# Editing a minibinder against a putative pterin-4-alpha-carbinolamine dehydratase

Target, from an Actinomycetota bacterium: MRYTPLDDEAARALPQLADWNIGDGSISREFQLRSFAVIADFVRDVISASDRLDHHPDIDIRYPNRVFIRVTTHAVGGLSTHDVELATEIDSISRRV

Starting binder, 90 residues: MPLRRRVYSPNPDKPMEALDEPDPDARQIFLALVDALNLRLREVEVYEDDDGDVLFVFVFDRDDDDDDDDDRLYLEIRPDRIHIWRDRER

The predicted pose of the binder on its target:
């Protein structure tokens, strides 16, 4: 197994996930961006990072300036350390846009 | 009953043509994403349930040097949102 499993309780203890909602084997966060024009750049950078990490989120773009992102690891039926890595990168991207 | 799936090949020069009256914000974001990610529209999947509700999903290939058919991007346009996912399981 390539993924190191992480139960929801352990994930809640991680400072990297402090801004994320954790439950039912997934993590999620809603990002309110500063304008409509930033949405495509944010989503592009998230998709590019997910390609580099070979770990992909569900992305919901909600007009005019909100993006909801959900991450889980289907191979383990819940969370893994790869979810934390992706969430950390997404948080970093959100600070740059 | 499960959703039934139909697939057809869209006009790649007019990717929004499959939609009937899309929200202007959705149109703008969709076209901005296609440009920003250099997406190539491959097909439109149409799902119809037994109640007659219809769902449109746009299927894109990534970048022009990618020949891996397992690495597709899916984009669903709804009146109030756009949902994006990949077909690879994690």
């Amino acid at each position: 197994m390539r993924y190191t499993p992480l139960d929801d309780e352990a994930a809640r203890a991680l400072p990297q996930l402090a801004d994320w909602n954790i439950g039912d084997g997934s993590i999620s966060r809603e990002f309110q961006l500063r304008s409509f024009a930033v949405i495509a750049d944010f989503v592009r950078d998230v998709i590019s990072a997910s390609d580099r990490l070979d770990h992909h989120p569900d992305i919901d773009i909600r007009y005019p300036n909100r993006v909801f992102i959900r991450v889980t690891t289907h191979a383990v039926g819940g969370l893994s350390t790869h979810d934390v890595e992706l969430a950390t990168e997404i948080d970093s991207i959100s600070r740059r846009v | 009953m499960p959703l039934r799936r139909r697939v057809y090949s869209p006009n790649p020069d007019k990717p929004m043509e499959a939609l009937d009256e899309p929200d202007p914000d959705a149109r703008q974001i969709f076209l901005a994403l296609v440009d920003a990610l250099n997406l190539r529209l491959r097909e439109v999947e149409v799902y119809e349930d037994d109640d007659g509700d219809v769902l449109f999903v746009f299927v894109f290939d990534r970048d022009d040097d990618d020949d891996d058919d397992d690495d597709r991007l899916y984009l669903e346009i709804r009146p109030d949102r756009i949902h994006i996912w990949r077909d690879r399981e994690r």

The site on the target combines a helical face (F36 to D51), a neighboring strand (D58 to R62), and surrounding residues including H56, Y63 and H74. The binder lays helix 1 against that face and pairs its strand 5 with the target strand.

All structures here are modelled, and every effect on binding is calculated rather than measured. Each mutant is compared with the baseline, the best design so far. Residues belong to the binder unless marked as the target's.

## 1. R86->F

R86, on strand 5, forms a salt bridge with target D51 and a hydrogen bond to target H56. With phenylalanine there, predicted binding is essentially unchanged. The ring rests on target I47 and H56, so nonpolar contact may offset the lost polar bonds. The starting design remains the baseline.

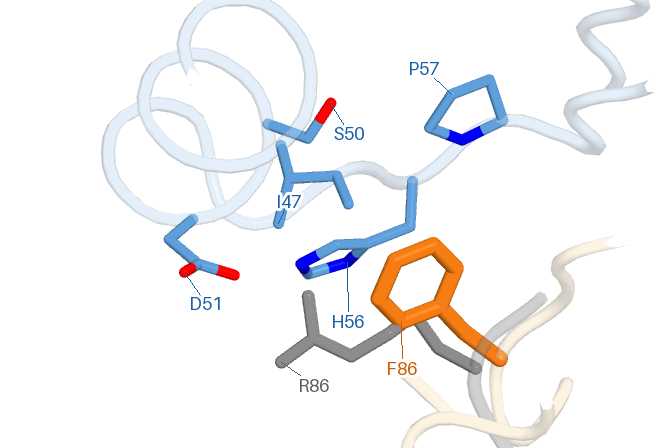
R86->F near target I47, D51 and H56, with the old side chain gray, the new one orange and target residues blue. Dashes in these pictures mark polar contacts in a single prediction; the text counts only contacts that most of the models share.

## 2. I84->F

I84 ties strand 5 to target I59 through a backbone hydrogen bond. The mutant ranks far worse, and its placement on the target becomes uncertain. Phenylalanine has the same backbone groups, so the likely problem is a ring too bulky for the seam between the strands.

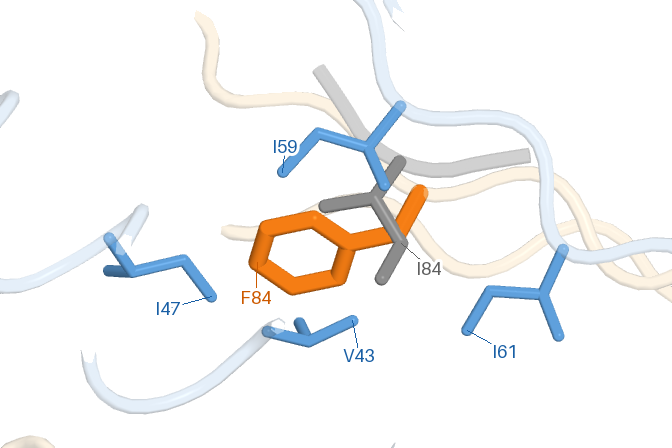
I84->F with target V43, I47, I59 and I61.

## 3. L37->A

L37, in helix 1, lies against target R44 and I47. Trimming it makes little difference to the ranking, and the edit is not kept. A37 only grazes target D51, while I29 and A32 pick up target A40 and other helix contacts lapse. The helix seems able to resettle without the long side chain.

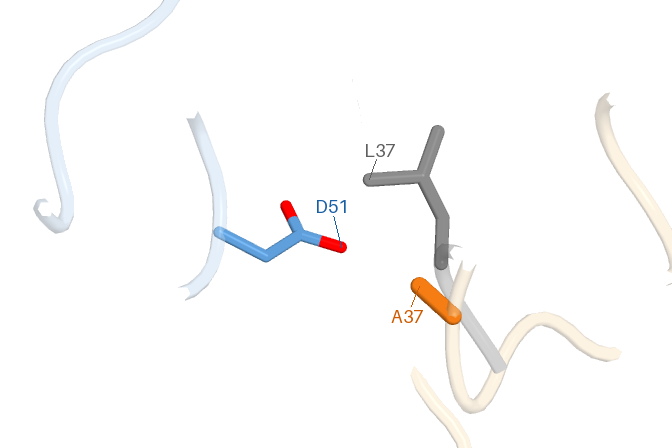
L37->A near target D51, with the old binder overlaid on the new pose.

## 4. Q28->M, I29->M, E89->S

In helix 1, Q28 touches target F36, and I29 sits among target F36, I39, I61 and Y63. Near the C terminus, E89 meets target H74. Predicted binding stays about level. The methionines preserve the helix contacts, with M29 adding target A40, while S89 makes no lasting contact. The patch appears to accept flexible nonpolar side chains, though opposing effects could cancel.

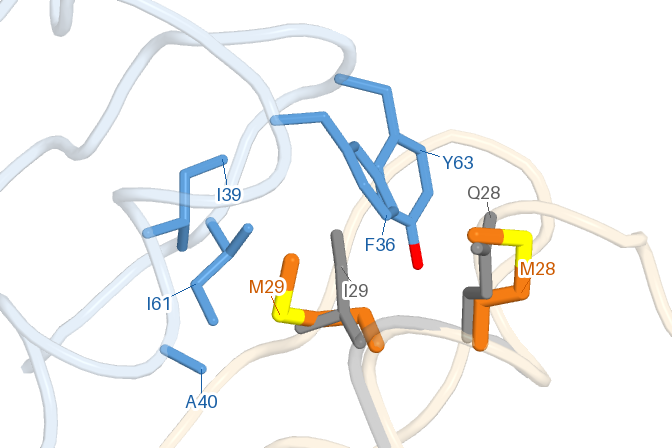
I29->M and Q28->M with target F36, I39, A40, I61 and Y63.

## 5. L33->D, P79->F, R90->M

L33 covers target A40 and V43, and loop residue P79 brushes target Y63. R90 has a salt bridge to target D54 and backbone hydrogen bonds to target H74 and A75. This mutant ranks far worse and yields no reliable complex. Burying aspartate against a nonpolar face is a plausible cause, but the three edits cannot be separated.

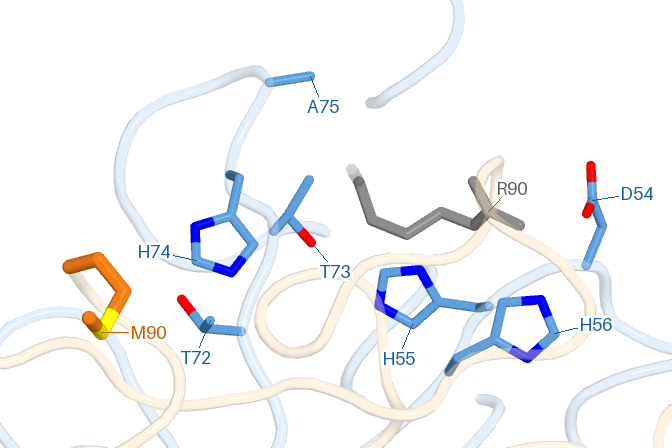
R90->M near target D54, H55 and H74, with the mutant overlaid on the baseline pose.

## 6. H83->W

H83, on strand 5, hydrogen-bonds to target D58 and leans on target D60. The mutant is predicted to bind more weakly. W83 keeps the contact with target D60 but loses the hydrogen bond. A large, mostly nonpolar ring probably suits this acidic stretch poorly.

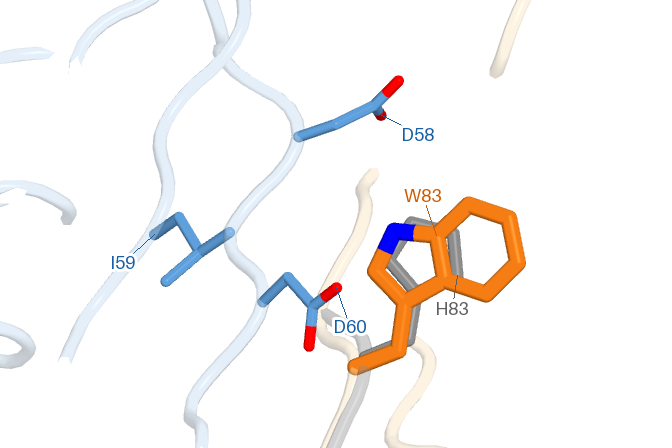
H83->W beside target D58, I59 and D60.

## 7. R81->E

R81, also on strand 5, makes a salt bridge with target D60, lies along target R62 and bonds through the backbone to target Y63. Reversing its charge reduces predicted binding. E81 still touches target R62 but now puts a negative charge near target D60. Trading attraction for repulsion is the likely cost.

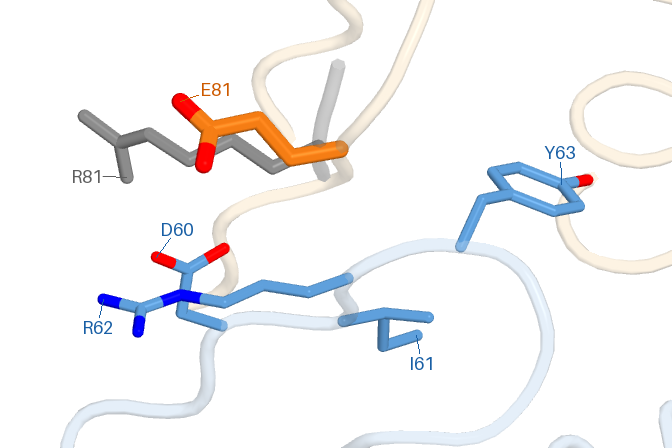
R81->E with target D60, R62 and Y63.

## 8. I29->L

I29 fills the helix contact with target F36, I39, I61 and Y63. The leucine mutant ranks about the same, leaving the starting design as the baseline. L29 gives up target Y63 and gains target A40. Together with the earlier methionine, this suggests that nonpolar character matters more here than exact shape.

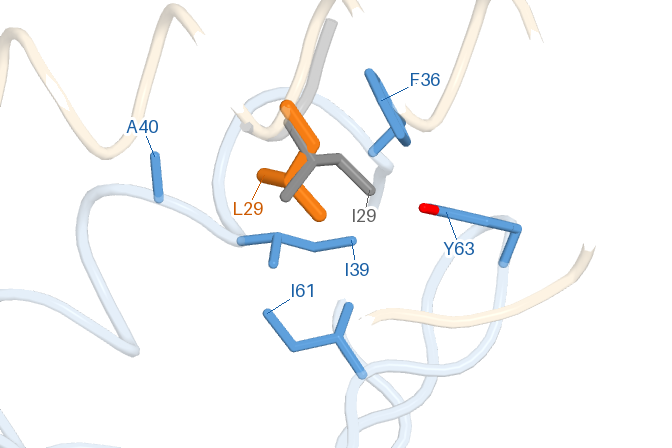
I29->L among target F36, I39, A40, I61 and Y63.

## 9. L37->V

The helix residue L37, which contacts target R44 and I47, is now shortened to valine. Predicted binding is improved, and this mutant becomes the baseline.

V37 itself only skims target I47 and D51. Elsewhere, I29 and A32 gain target A40 and D35 reaches target R44, while Q28, I29 and L33 each give up a former partner. The benefit may come from reseating the helix. Alanine caused a similar shift with no gain, however, so the contacts do not fully explain valine's advantage.

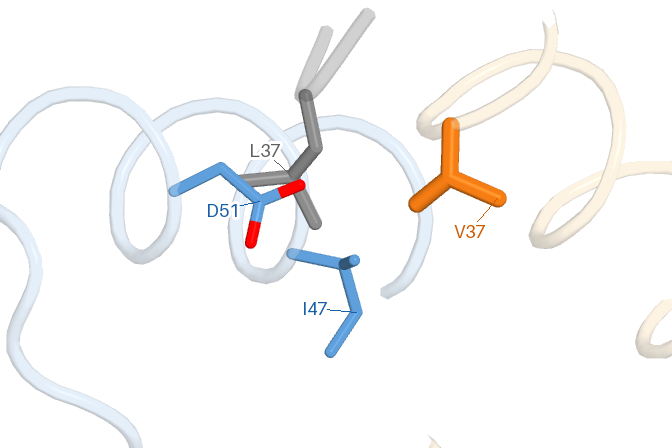
L37->V near target I47 and D51, with the old binder overlaid on the new pose.

## 10. Q28->L, L33->I, I82->L

In the new baseline, Q28 touches target A37 and A40, and L33 touches target I47. On strand 5, I82 contacts target F36 and I61 and shares a backbone hydrogen bond with the latter. The mutant ranks better, so all three edits join V37 in the baseline.

L28 now lies on target F36, I33 has only slight contact with target I47, and L82 keeps the partners of I82. In the tail, R88 gains target H74, and E89 gains target Y3 and T73. A better nonpolar fit around target F36 may contribute, but no single edit can take the credit.

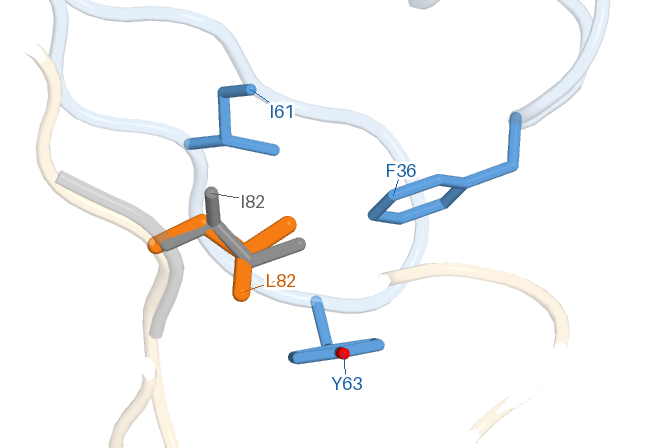
I82->L with target F36, I61 and Y63.

## 11. I33->W, D80->M, L82->V

I33 grazes target I47, loop residue D80 lightly contacts target I61 to Y63, and L82 sits on target F36 and I61. Predicted binding is greatly reduced, with no dependable docking. Tryptophan could crowd the helix interface, or valine could leave a gap by target F36; the combination leaves the cause open.

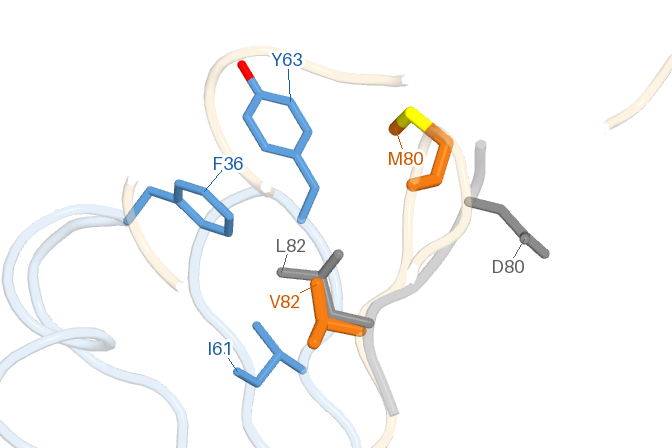
L82->V and D80->M near target F36, I61 and Y63.

## 12. P79->M

P79, in the loop leading into strand 5, has only marginal contact with target Y63. The mutant ranks far worse and cannot be placed with confidence. So faint a contact does not explain the loss. Proline may instead shape the turn that presents strand 5, which could also bear on the earlier mutant containing P79->F.

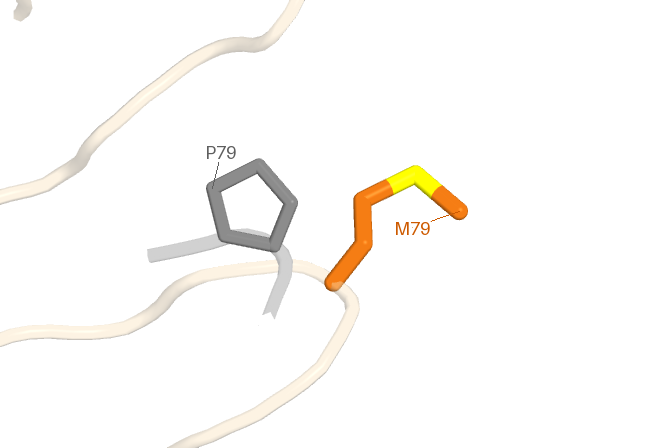
P79->M, with no target residue close enough to be drawn.

## 13. A26->K, D35->E, D63->R

In helix 1, A26 brushes target Y63 and D35 forms a salt bridge with target R44. Loop residue D63 has no persistent partner. The ranking hardly moves, and the baseline stands. E35 retains the salt bridge, suggesting that either acid can serve, and R63 skims target D51 and R52. K26 gains contact with target Y63, but D25 loses it and L28 leaves target F36.

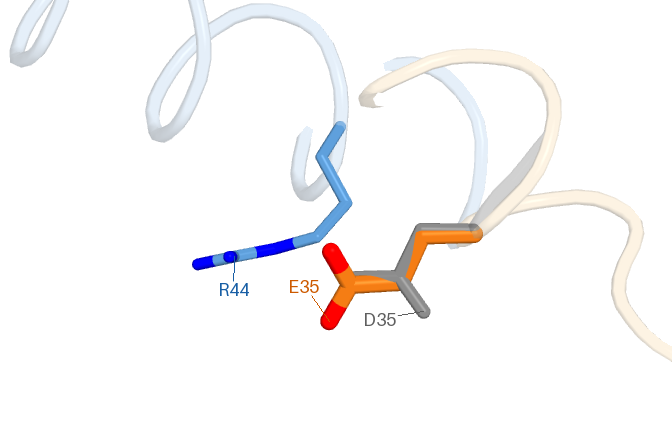
D35->E beside target R44.

## 14. F60->L, L73->K, R90->H

F60, on strand 3, lies just within reach of target D51. L73, on strand 4, rests on target I47, and R90 now only grazes target Y3 and A75. The mutant is predicted to bind much more weakly, and its position is unresolved. Lysine against the nonpolar target I47 is a reasonable suspect, though that edit is not tested alone.

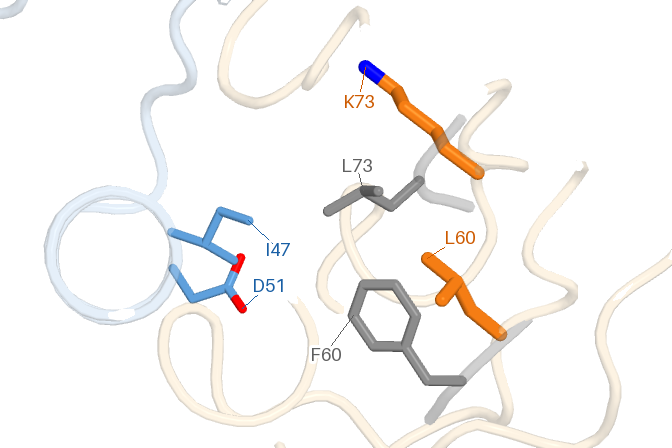
L73->K and F60->L near target I47 and D51, with the mutant overlaid on the baseline pose.

## 15. A32->L

A32 sits where helix 1 meets target A40 and R44. Enlarging it makes the design rank far worse. L32 touches the same residues, but D35 loses its salt bridge to target R44, and A36 loses contact with that arginine too. The added bulk probably disrupts a close fit between the helices.

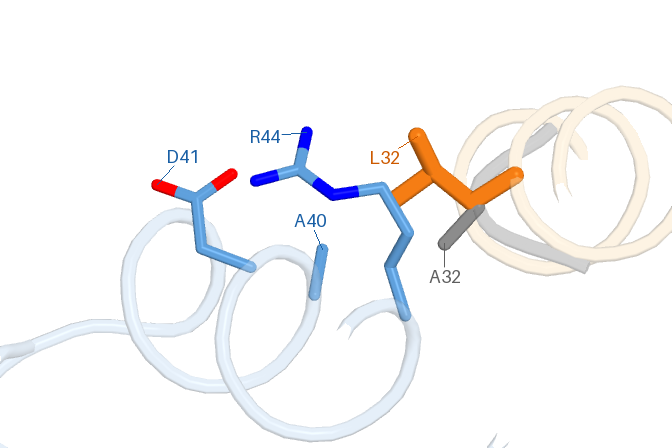
A32->L with target A40, D41 and R44.

## 16. D63->R

Loop residue D63, which has no stable contact with the target, is now edited alone. Predicted binding is about the same, so the edit is not carried forward. R63 does form a salt bridge with target D51. It may add little because R40 and R86 already pair with that aspartate.

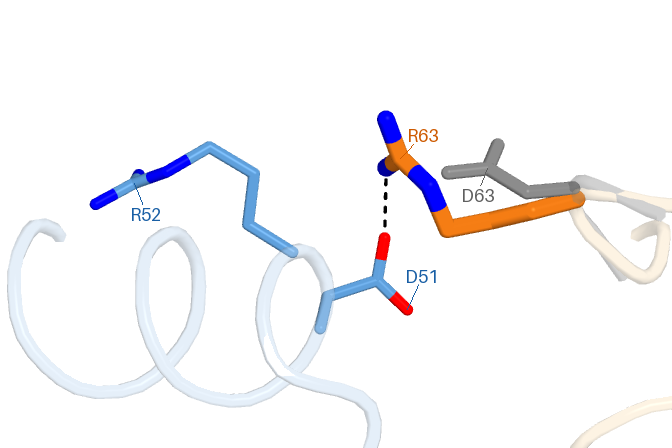
D63->R near target D51 and R52.

## 17. D80->L, L82->R, H83->R

D80 skirts target I61 to Y63, L82 contacts target F36 and I61, and H83 hydrogen-bonds to target D58. Predicted binding falls sharply, and no trustworthy arrangement emerges. R82 would push a charge into the nonpolar center of the site, a likely cause, although the other edits may contribute.

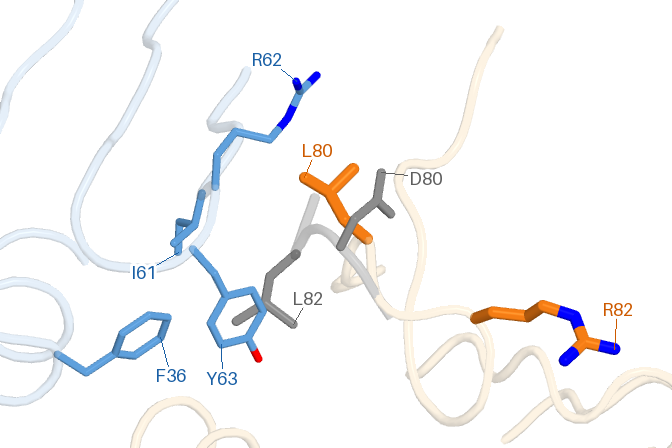
L82->R and D80->L near target F36, I61, R62 and Y63, with the mutant overlaid on the baseline pose.

## 18. A32->L, D35->N, R40->Y

A32 lies against target A40 and R44, while D35 and loop residue R40 form salt bridges with target R44 and D51, respectively. This mutant ranks far worse, without a credible bound position. Both charges are removed, but A32->L alone already causes a large drop, so their importance cannot be read from this result.

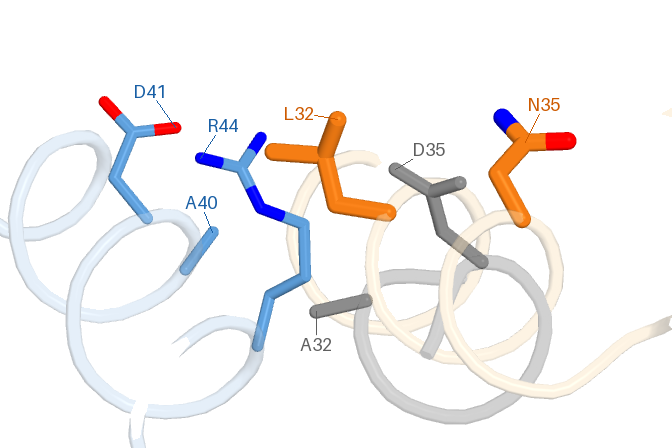
A32->L and D35->N with target A40, D41 and R44.

## 19. F60->L, H83->R, E89->D

F60 grazes target D51, and H83 bonds to target D58. E89 contacts target Y3, T73 and H74, hydrogen-bonding to the histidine. Predicted binding is roughly unchanged, and the baseline is retained.

L60 and D89 make no lasting contact, and R83 only brushes target I59 and D60. The lost hydrogen bonds therefore seem dispensable in this combination. Tolerance of F60->L and H83->R here also points toward the other edits in mutants 14 and 17.

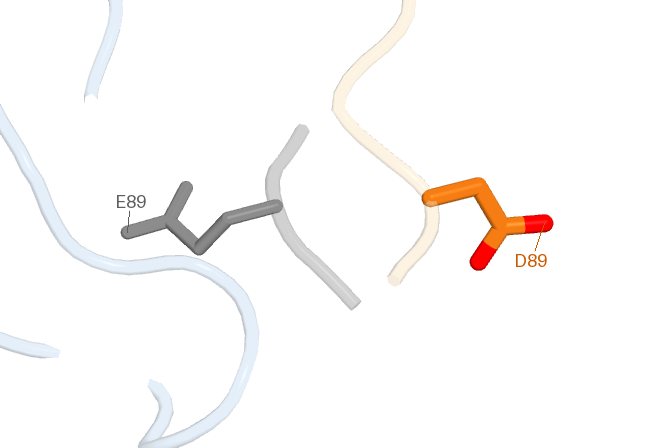
E89->D, with the old binder overlaid on the new pose and no target residue close enough to be drawn.

## The best design

Mutant 10 is the best overall, carrying Q28->L, L33->I, L37->V and I82->L. It ranks far better than the start, and its interface is predicted with confidence.

Final sequence: MPLRRRVYSPNPDKPMEALDEPDPDARLIFLAIVDAVNLRLREVEVYEDDDGDVLFVFVFDRDDDDDDDDDRLYLEIRPDRLHIWRDRER

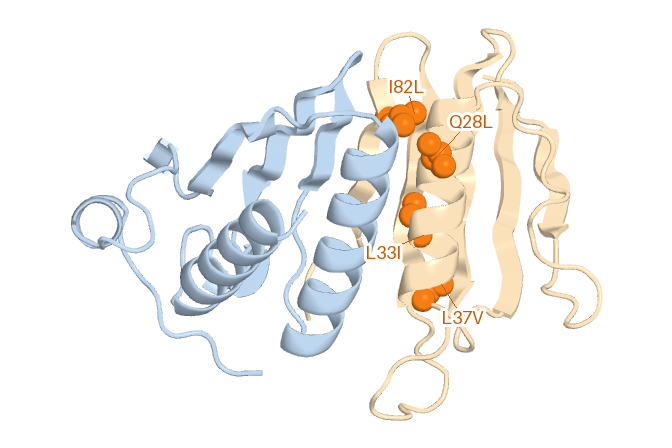
The final complex, with the target pale blue, the binder pale orange and side chains that differ from the start as orange spheres.

## What this target wants

The predictions favor a nonpolar center around target F36, I39, A40 and I61, covered by medium-sized side chains at binder positions 28, 29 and 82. Along helix 1, they favor a small residue at 32, beside target A40 and R44, and valine over leucine or alanine at 37. D35 pairs with target R44, and glutamate preserves that salt bridge.

Strand 5 carries the other half of the interface, with backbone bonds from L82 and I84 to target I61 and I59. The models prefer proline at 79, arginine over glutamate at 81 opposite target D60, and isoleucine over phenylalanine at 84. Position 86 and the tail contacts of E89 look more forgiving, and an extra salt bridge to target D51 brings no predicted gain.

The clearest things to avoid are added bulk at 32, 83 or 84, a negative charge at 81, and loss of P79. Charges at the nonpolar positions 33, 73 and 82 also look unfavorable, though that evidence comes only from combined edits.